# Covering a greasy helical face on a histidine kinase domain

A helical surface lined with leucines, valines and methionine poses an awkward chemical problem. Nonpolar side chains reward burial but offer little direction, so a binder has to match their shape while accommodating the histidines, glutamate and arginine nearby. The target here is a signal transduction histidine kinase dimerisation/phosphoacceptor domain-containing protein from Candidatus Aeolococcaceae.

Target sequence: MAEPPFQDGGDAPGGSAHLRHLAHELRQPLVVAVGYVSMLEDGSFGELPAEVRTVLRTVAERLDAMNGIIDDFAEGGEPAL

Starting design: MEEEEEEEELFEELRRRLFDNIKEIIDLLMENLAPPDNIEKFKKNVKKILEKAAKSEDDEGEEEEELIDFLFSLLEIIAEVFKEYIKENK

This 90-residue minibinder meets the target with its helices 1 and 3. Each round mutates the incumbent, the best binder so far. All structures and binding outcomes here come from computation, not experiment.

## The start of helix 1 and the target's Phe73

The first round builds E7P/I68A from the starting design, and it is predicted to be a far weaker binder. The binder's Glu7 had hydrogen-bonded to target His18 and touched Gly15, while its Ile68 lay against target Glu25. The variant has no reliable pose. Proline can disturb a helix and alanine removes packing surface, so either could be responsible.

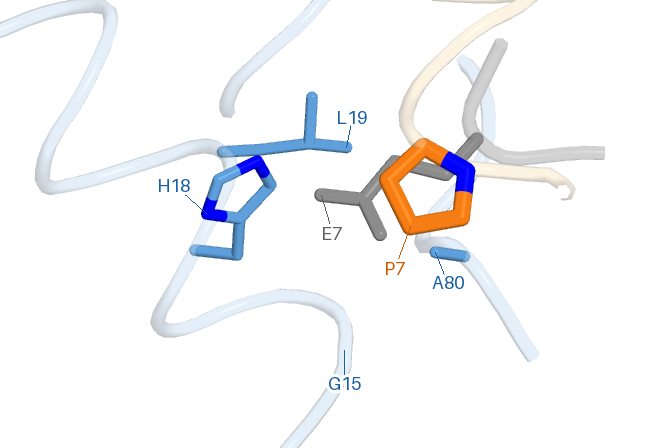
E7P near target Gly15, His18 and Leu19, with the old side chain gray, the new one orange and target residues blue. Throughout, dashed lines are the polar contacts of just the one model drawn; the text counts only contacts that most of the models share.

L14W comes next: a predicted impairment. The binder's Leu14 sat among target Leu22, Ile70 and Phe73, and with tryptophan there the model cannot place the binder with confidence. The large indole ring may be more than this space can hold.

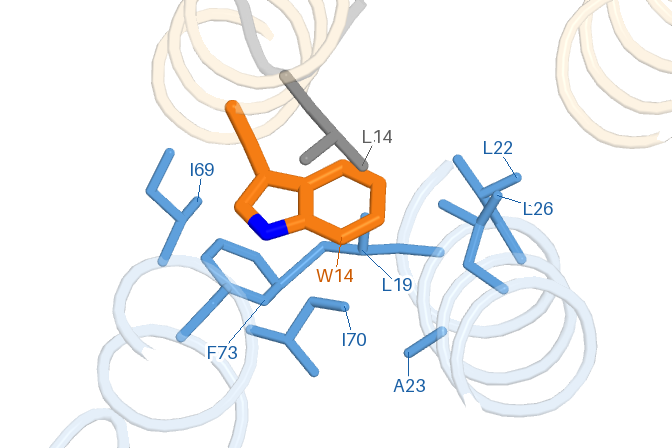
L14W with target Leu22, Ile69, Ile70 and Phe73.

E3M is expected to leave the binder holding the target much more tightly, and it becomes the incumbent. Neither glutamate nor methionine makes a lasting target contact from this N-terminal loop. Elsewhere, binder Leu10 trades target Leu19 for Gly76, and binder Arg17 leaves target Phe73. These small changes do not explain so large a gain.

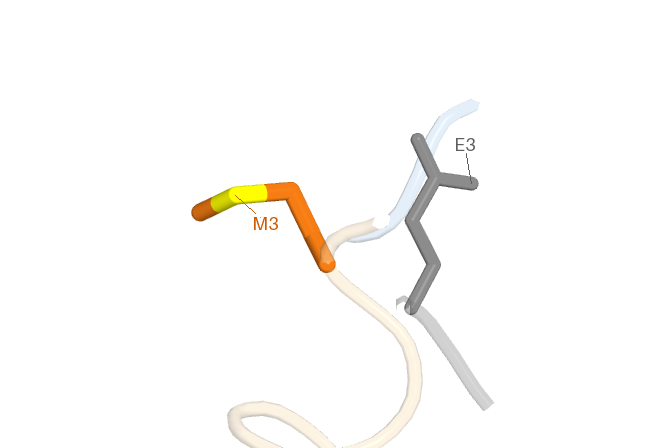
E3M, with no target residue close enough to draw.

Built on that incumbent, E7Y/L74V is predicted to be neither stronger nor weaker, and is set aside. Tyrosine gives up Glu7's hydrogen bond to the backbone of target Gly15 but lies against His18, Leu19 and Phe73, perhaps an even trade. Binder Leu74 only grazed target Met66, and valine has no steady contact.

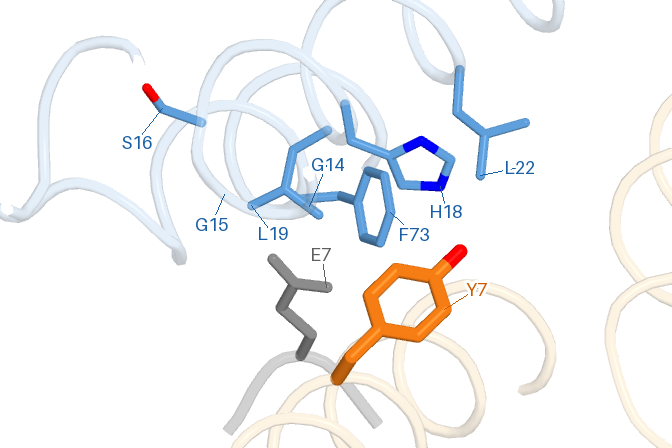
E7Y among target Gly15, His18, Leu19 and Phe73.

## Along helix 3 and across to helix 1

Round five tries A79I/K90Q: a predicted improvement, and both mutations carry forward. Binder Ala79 touched target Tyr36 and hydrogen-bonded to it through the backbone. Isoleucine loses that bond but keeps the packing, plausibly offering the ring more nonpolar surface. Neither Lys90 nor Gln90 steadily touches the target at this stage, but the credit cannot be divided between the two mutations.

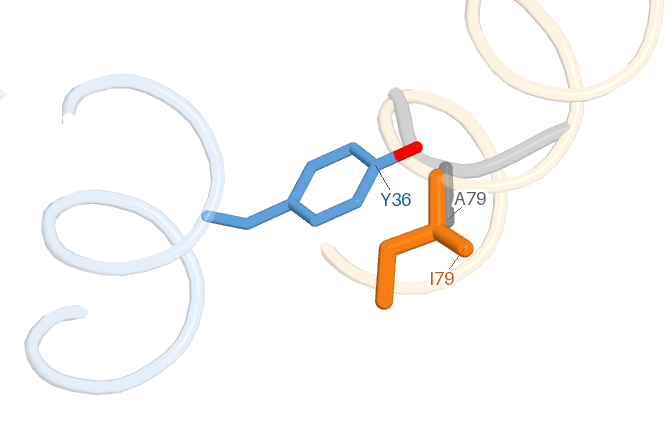
A79I beside target Tyr36.

In the model, E7L/Y85L leaves the binder attached far less tightly. Leu7 loses the glutamate's contacts with target Gly15 and Leu19. At binder position 85, the tyrosine rested on target Pro49 and Val52, whereas leucine meets Leu40. Both ends of the interface change together, so neither can take the blame alone.

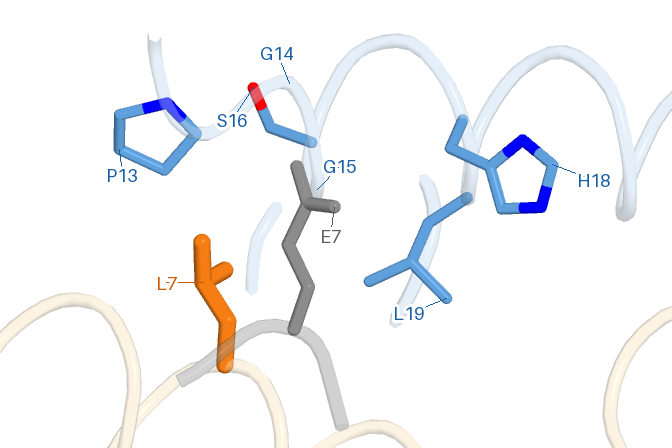
E7L near target Gly15, His18 and Leu19.

The L28M variant is a weaker binder than the incumbent by prediction. Methionine keeps the leucine's contact with target Thr58 and also reaches Val55, while binder Leu10 leaves target Gly76. Ordering a more flexible side chain may cost more than the extra reach returns.

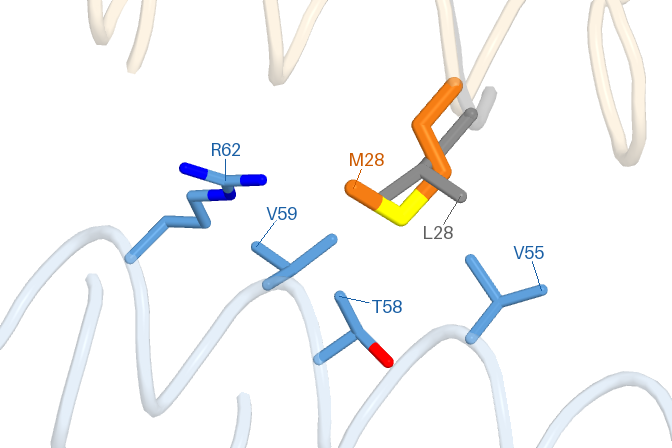
L28M with target Val55, Thr58, Val59 and Arg62.

E64I follows: a large predicted impairment. Binder Glu64 hydrogen-bonded to target His18 and leaned on Leu22. Isoleucine keeps only the nonpolar contact, and several helix 1 contacts slip as well. A carboxylate probably suits this spot beside a histidine better than a branched hydrocarbon does.

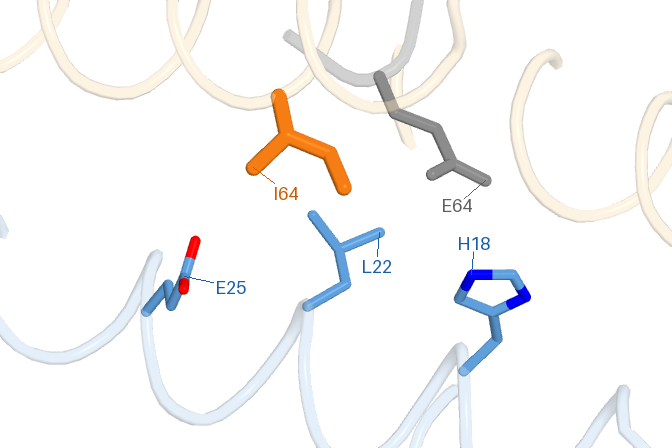
E64I with target His18, Leu22 and Glu25.

L74V/I86F is computed to leave binding about as tight as before, so the incumbent stays. Val74 again loses a marginal contact with target Met66. Phenylalanine settles against target Leu40, Phe45 and Leu48, which binder Ile86 only brushed. An aromatic ring appears to fit there, though the pair brings no net gain.

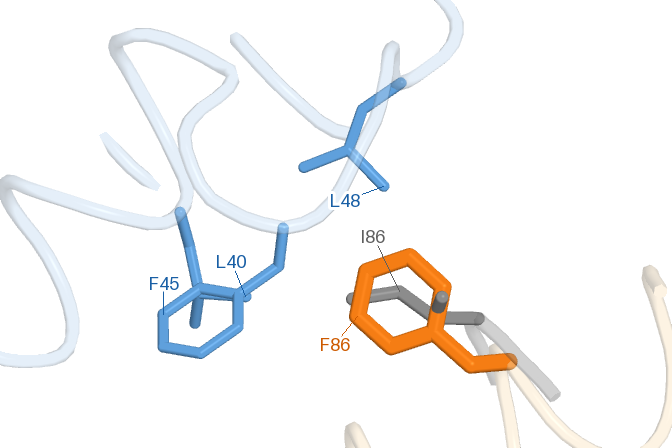
I86F facing target Leu40, Phe45 and Leu48.

Round ten builds K83Y, predicted to be much the weaker binder. Binder Lys83 just skimmed target Tyr36, and the new tyrosine finds no stable partner. Across the interface, binder Leu10, Leu14 and Glu24 lose their respective contacts with target Gly76, Ile69 and Arg62. The local contacts alone do not account for the drop.

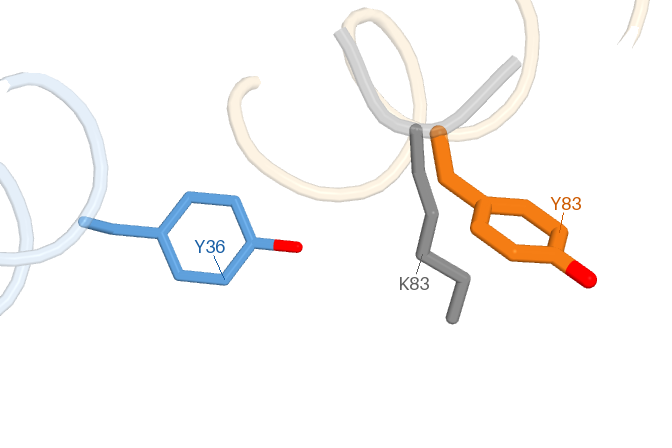
K83Y near target Tyr36.

## The Met66 patch and the tip of helix 3

N21P is next: a predicted wash, and it is not kept. Binder Asn21 hydrogen-bonded to target Arg62 and touched Met66, while proline simply packs against both. That tolerance is surprising within a helix, and it suggests the hydrogen bond is dispensable, although rearranged contacts earlier in helix 1 may compensate.

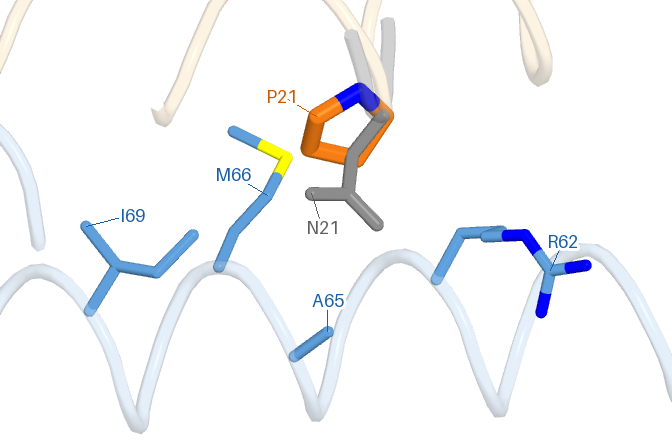
N21P beside target Arg62 and Met66.

I25M is expected to loosen binding greatly. Isoleucine and methionine both contact target Val59, Arg62 and Leu63, so the list of partners does not explain the result. One possibility is that the stiff, branched isoleucine fills this hollow in a way that a flexible chain cannot.

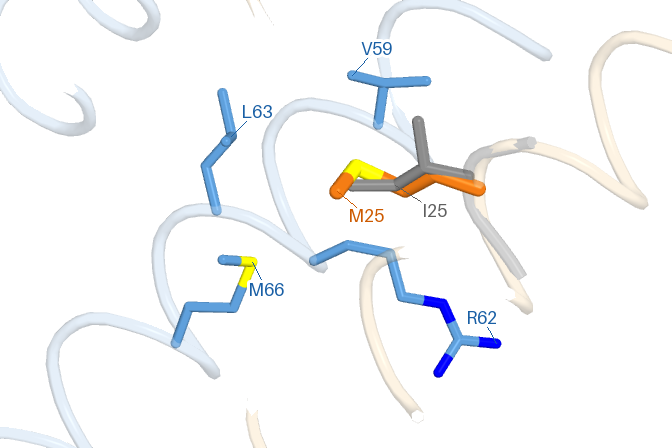
I25M among target Val59, Arg62, Leu63 and Met66.

The Y85D variant is also modelled as a far weaker binder. Binder Tyr85 covered target Pro49 and Val52, and with aspartate no dependable pose emerges. A short, charged side chain is likely a poor replacement for a broad ring on this nonpolar surface.

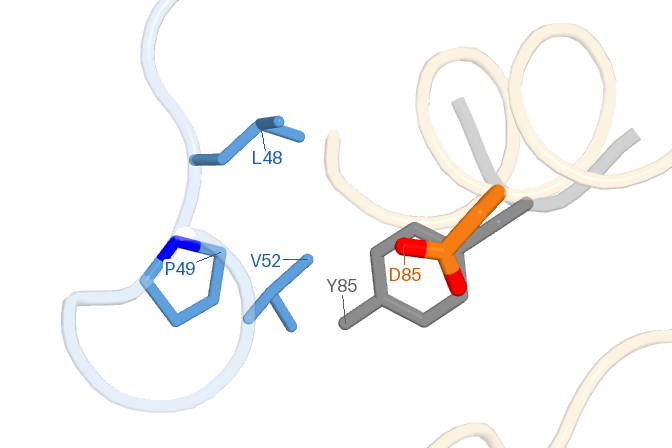
Y85D with target Leu48, Pro49 and Val52.

Then comes L18Q: a severe predicted impairment. Binder Leu18 nestled against target Met66, Ile69 and Ile70, and the glutamine variant has no trustworthy placement. Burying an amide among these side chains would strip it of water with little chance of replacement hydrogen bonds.

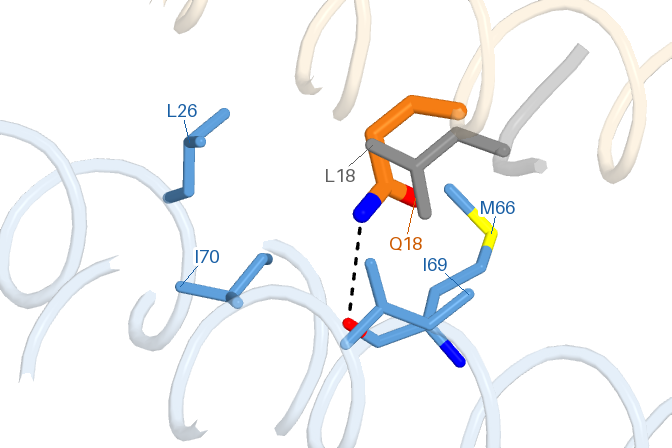
L18Q among target Met66, Ile69 and Ile70.

## Around the target's Phe73, Phe45 and His18

L14A is predicted to tighten binding, and it becomes the incumbent. Binder Leu14 touched target Ile69, Ile70 and Phe73, while alanine keeps only Phe73. The pose shifts: binder Leu28 gains target Val59 and binder Glu64 packs against target His18 and His21, though some contacts early in helix 1 are lost. Removing bulk may let the binder seat better overall, which fits the earlier tryptophan result.

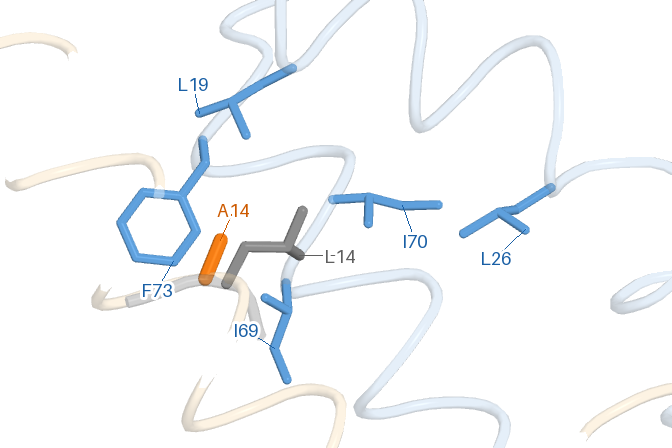
L14A with target Ile69, Ile70 and Phe73.

Built from this new incumbent, I86M is predicted to be the weaker binder. In the shifted pose, binder Ile86 touches target Tyr36, Leu40 and Phe45. Methionine keeps the latter two but loses Tyr36. Since phenylalanine was tolerated earlier, alongside L74V, flexibility seems a likelier problem than size.

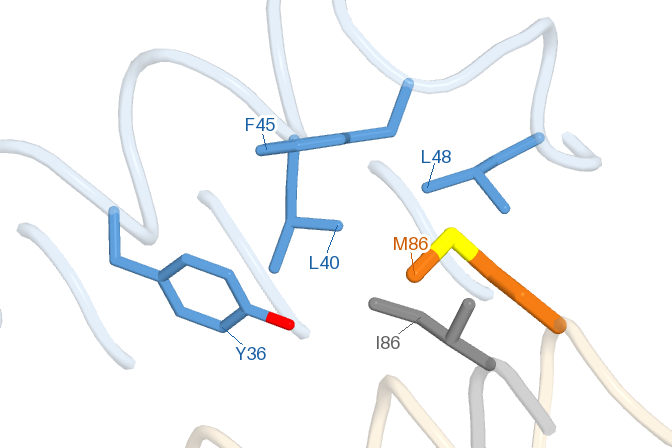
I86M with target Tyr36, Leu40, Phe45 and Leu48, the old binder laid onto the new pose.

Round seventeen tries E64T: a large predicted impairment. Threonine retains the glutamate's hydrogen bond and packing with target His18 but no longer reaches His21. A hydrogen bond alone therefore seems insufficient. Both threonine and the earlier isoleucine are shorter, uncharged and branched near the backbone, so length, charge or helix preference could each matter.

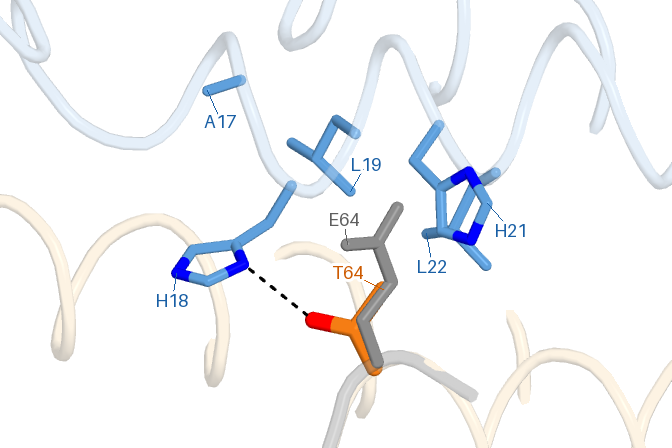
E64T near target His18 and His21.

A14I is computed to leave the binder holding on far less tightly. Isoleucine touches target Phe73 just as alanine does, but the pose moves again. Binder Leu28 loses target Val59, and binder Glu64 and Glu65 lose target His21, despite new packing on target Leu22 and Leu26. Added bulk here apparently undoes the seating that alanine allowed.

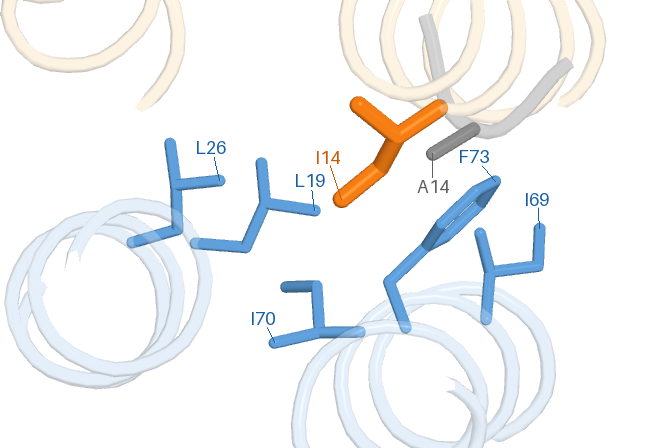
A14I with target Ile69, Ile70 and Phe73.

## What this surface asks of a binder

The best design overall is E3M/L14A/A79I/K90Q. It is predicted to bind far more strongly than the starting design, and its interface is modelled with confidence.

Final design: MEMEEEEEELFEEARRRLFDNIKEIIDLLMENLAPPDNIEKFKKNVKKILEKAAKSEDDEGEEEEELIDFLFSLLEIIIEVFKEYIKENQ

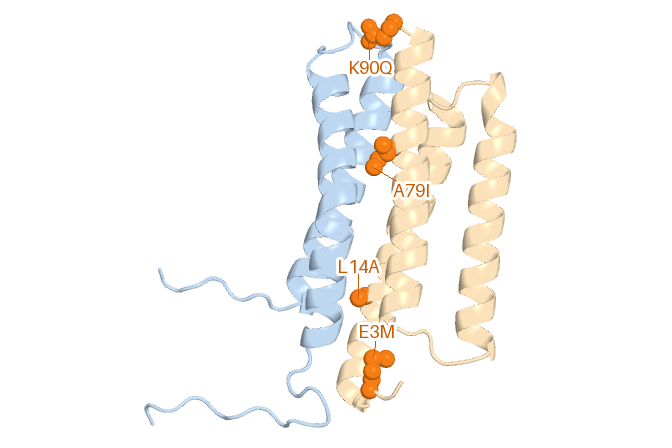
The final complex, with the target pale blue, the binder pale orange and side chains that differ from the start as orange spheres.

On helix 1, the predictions favor branched nonpolar side chains: Leu18 against target Met66, Ile69 and Ile70, Ile25 against target Val59, Arg62 and Leu63, and Leu28 against target Thr58 and Val59. Binder position 14, facing target Phe73, does best small, with alanine ahead of every larger residue tried.

On helix 3, they favor a long, acidic Glu64 beside target His18 and His21, then a hydrophobic run toward the tip. Binder Ile79 lies against target Pro29, Val32, Ala33 and Tyr36, though it was only tested together with Gln90, which in the final pose hydrogen-bonds to the backbone of target Phe45. The binder's Tyr85 ends up on target Leu40 and Leu48, and its Ile86 on target Tyr36, Leu40 and Phe45. Met3 is favored too, for reasons the contacts do not reveal.

The predictions argue against glutamine at binder position 18, aspartate at 85, bulk at 14, short branched residues at 64, tyrosine at 83 and methionine at 25, 28 or 86. On this surface, they favor side chains that let both helices seat well over those that merely touch more of the target.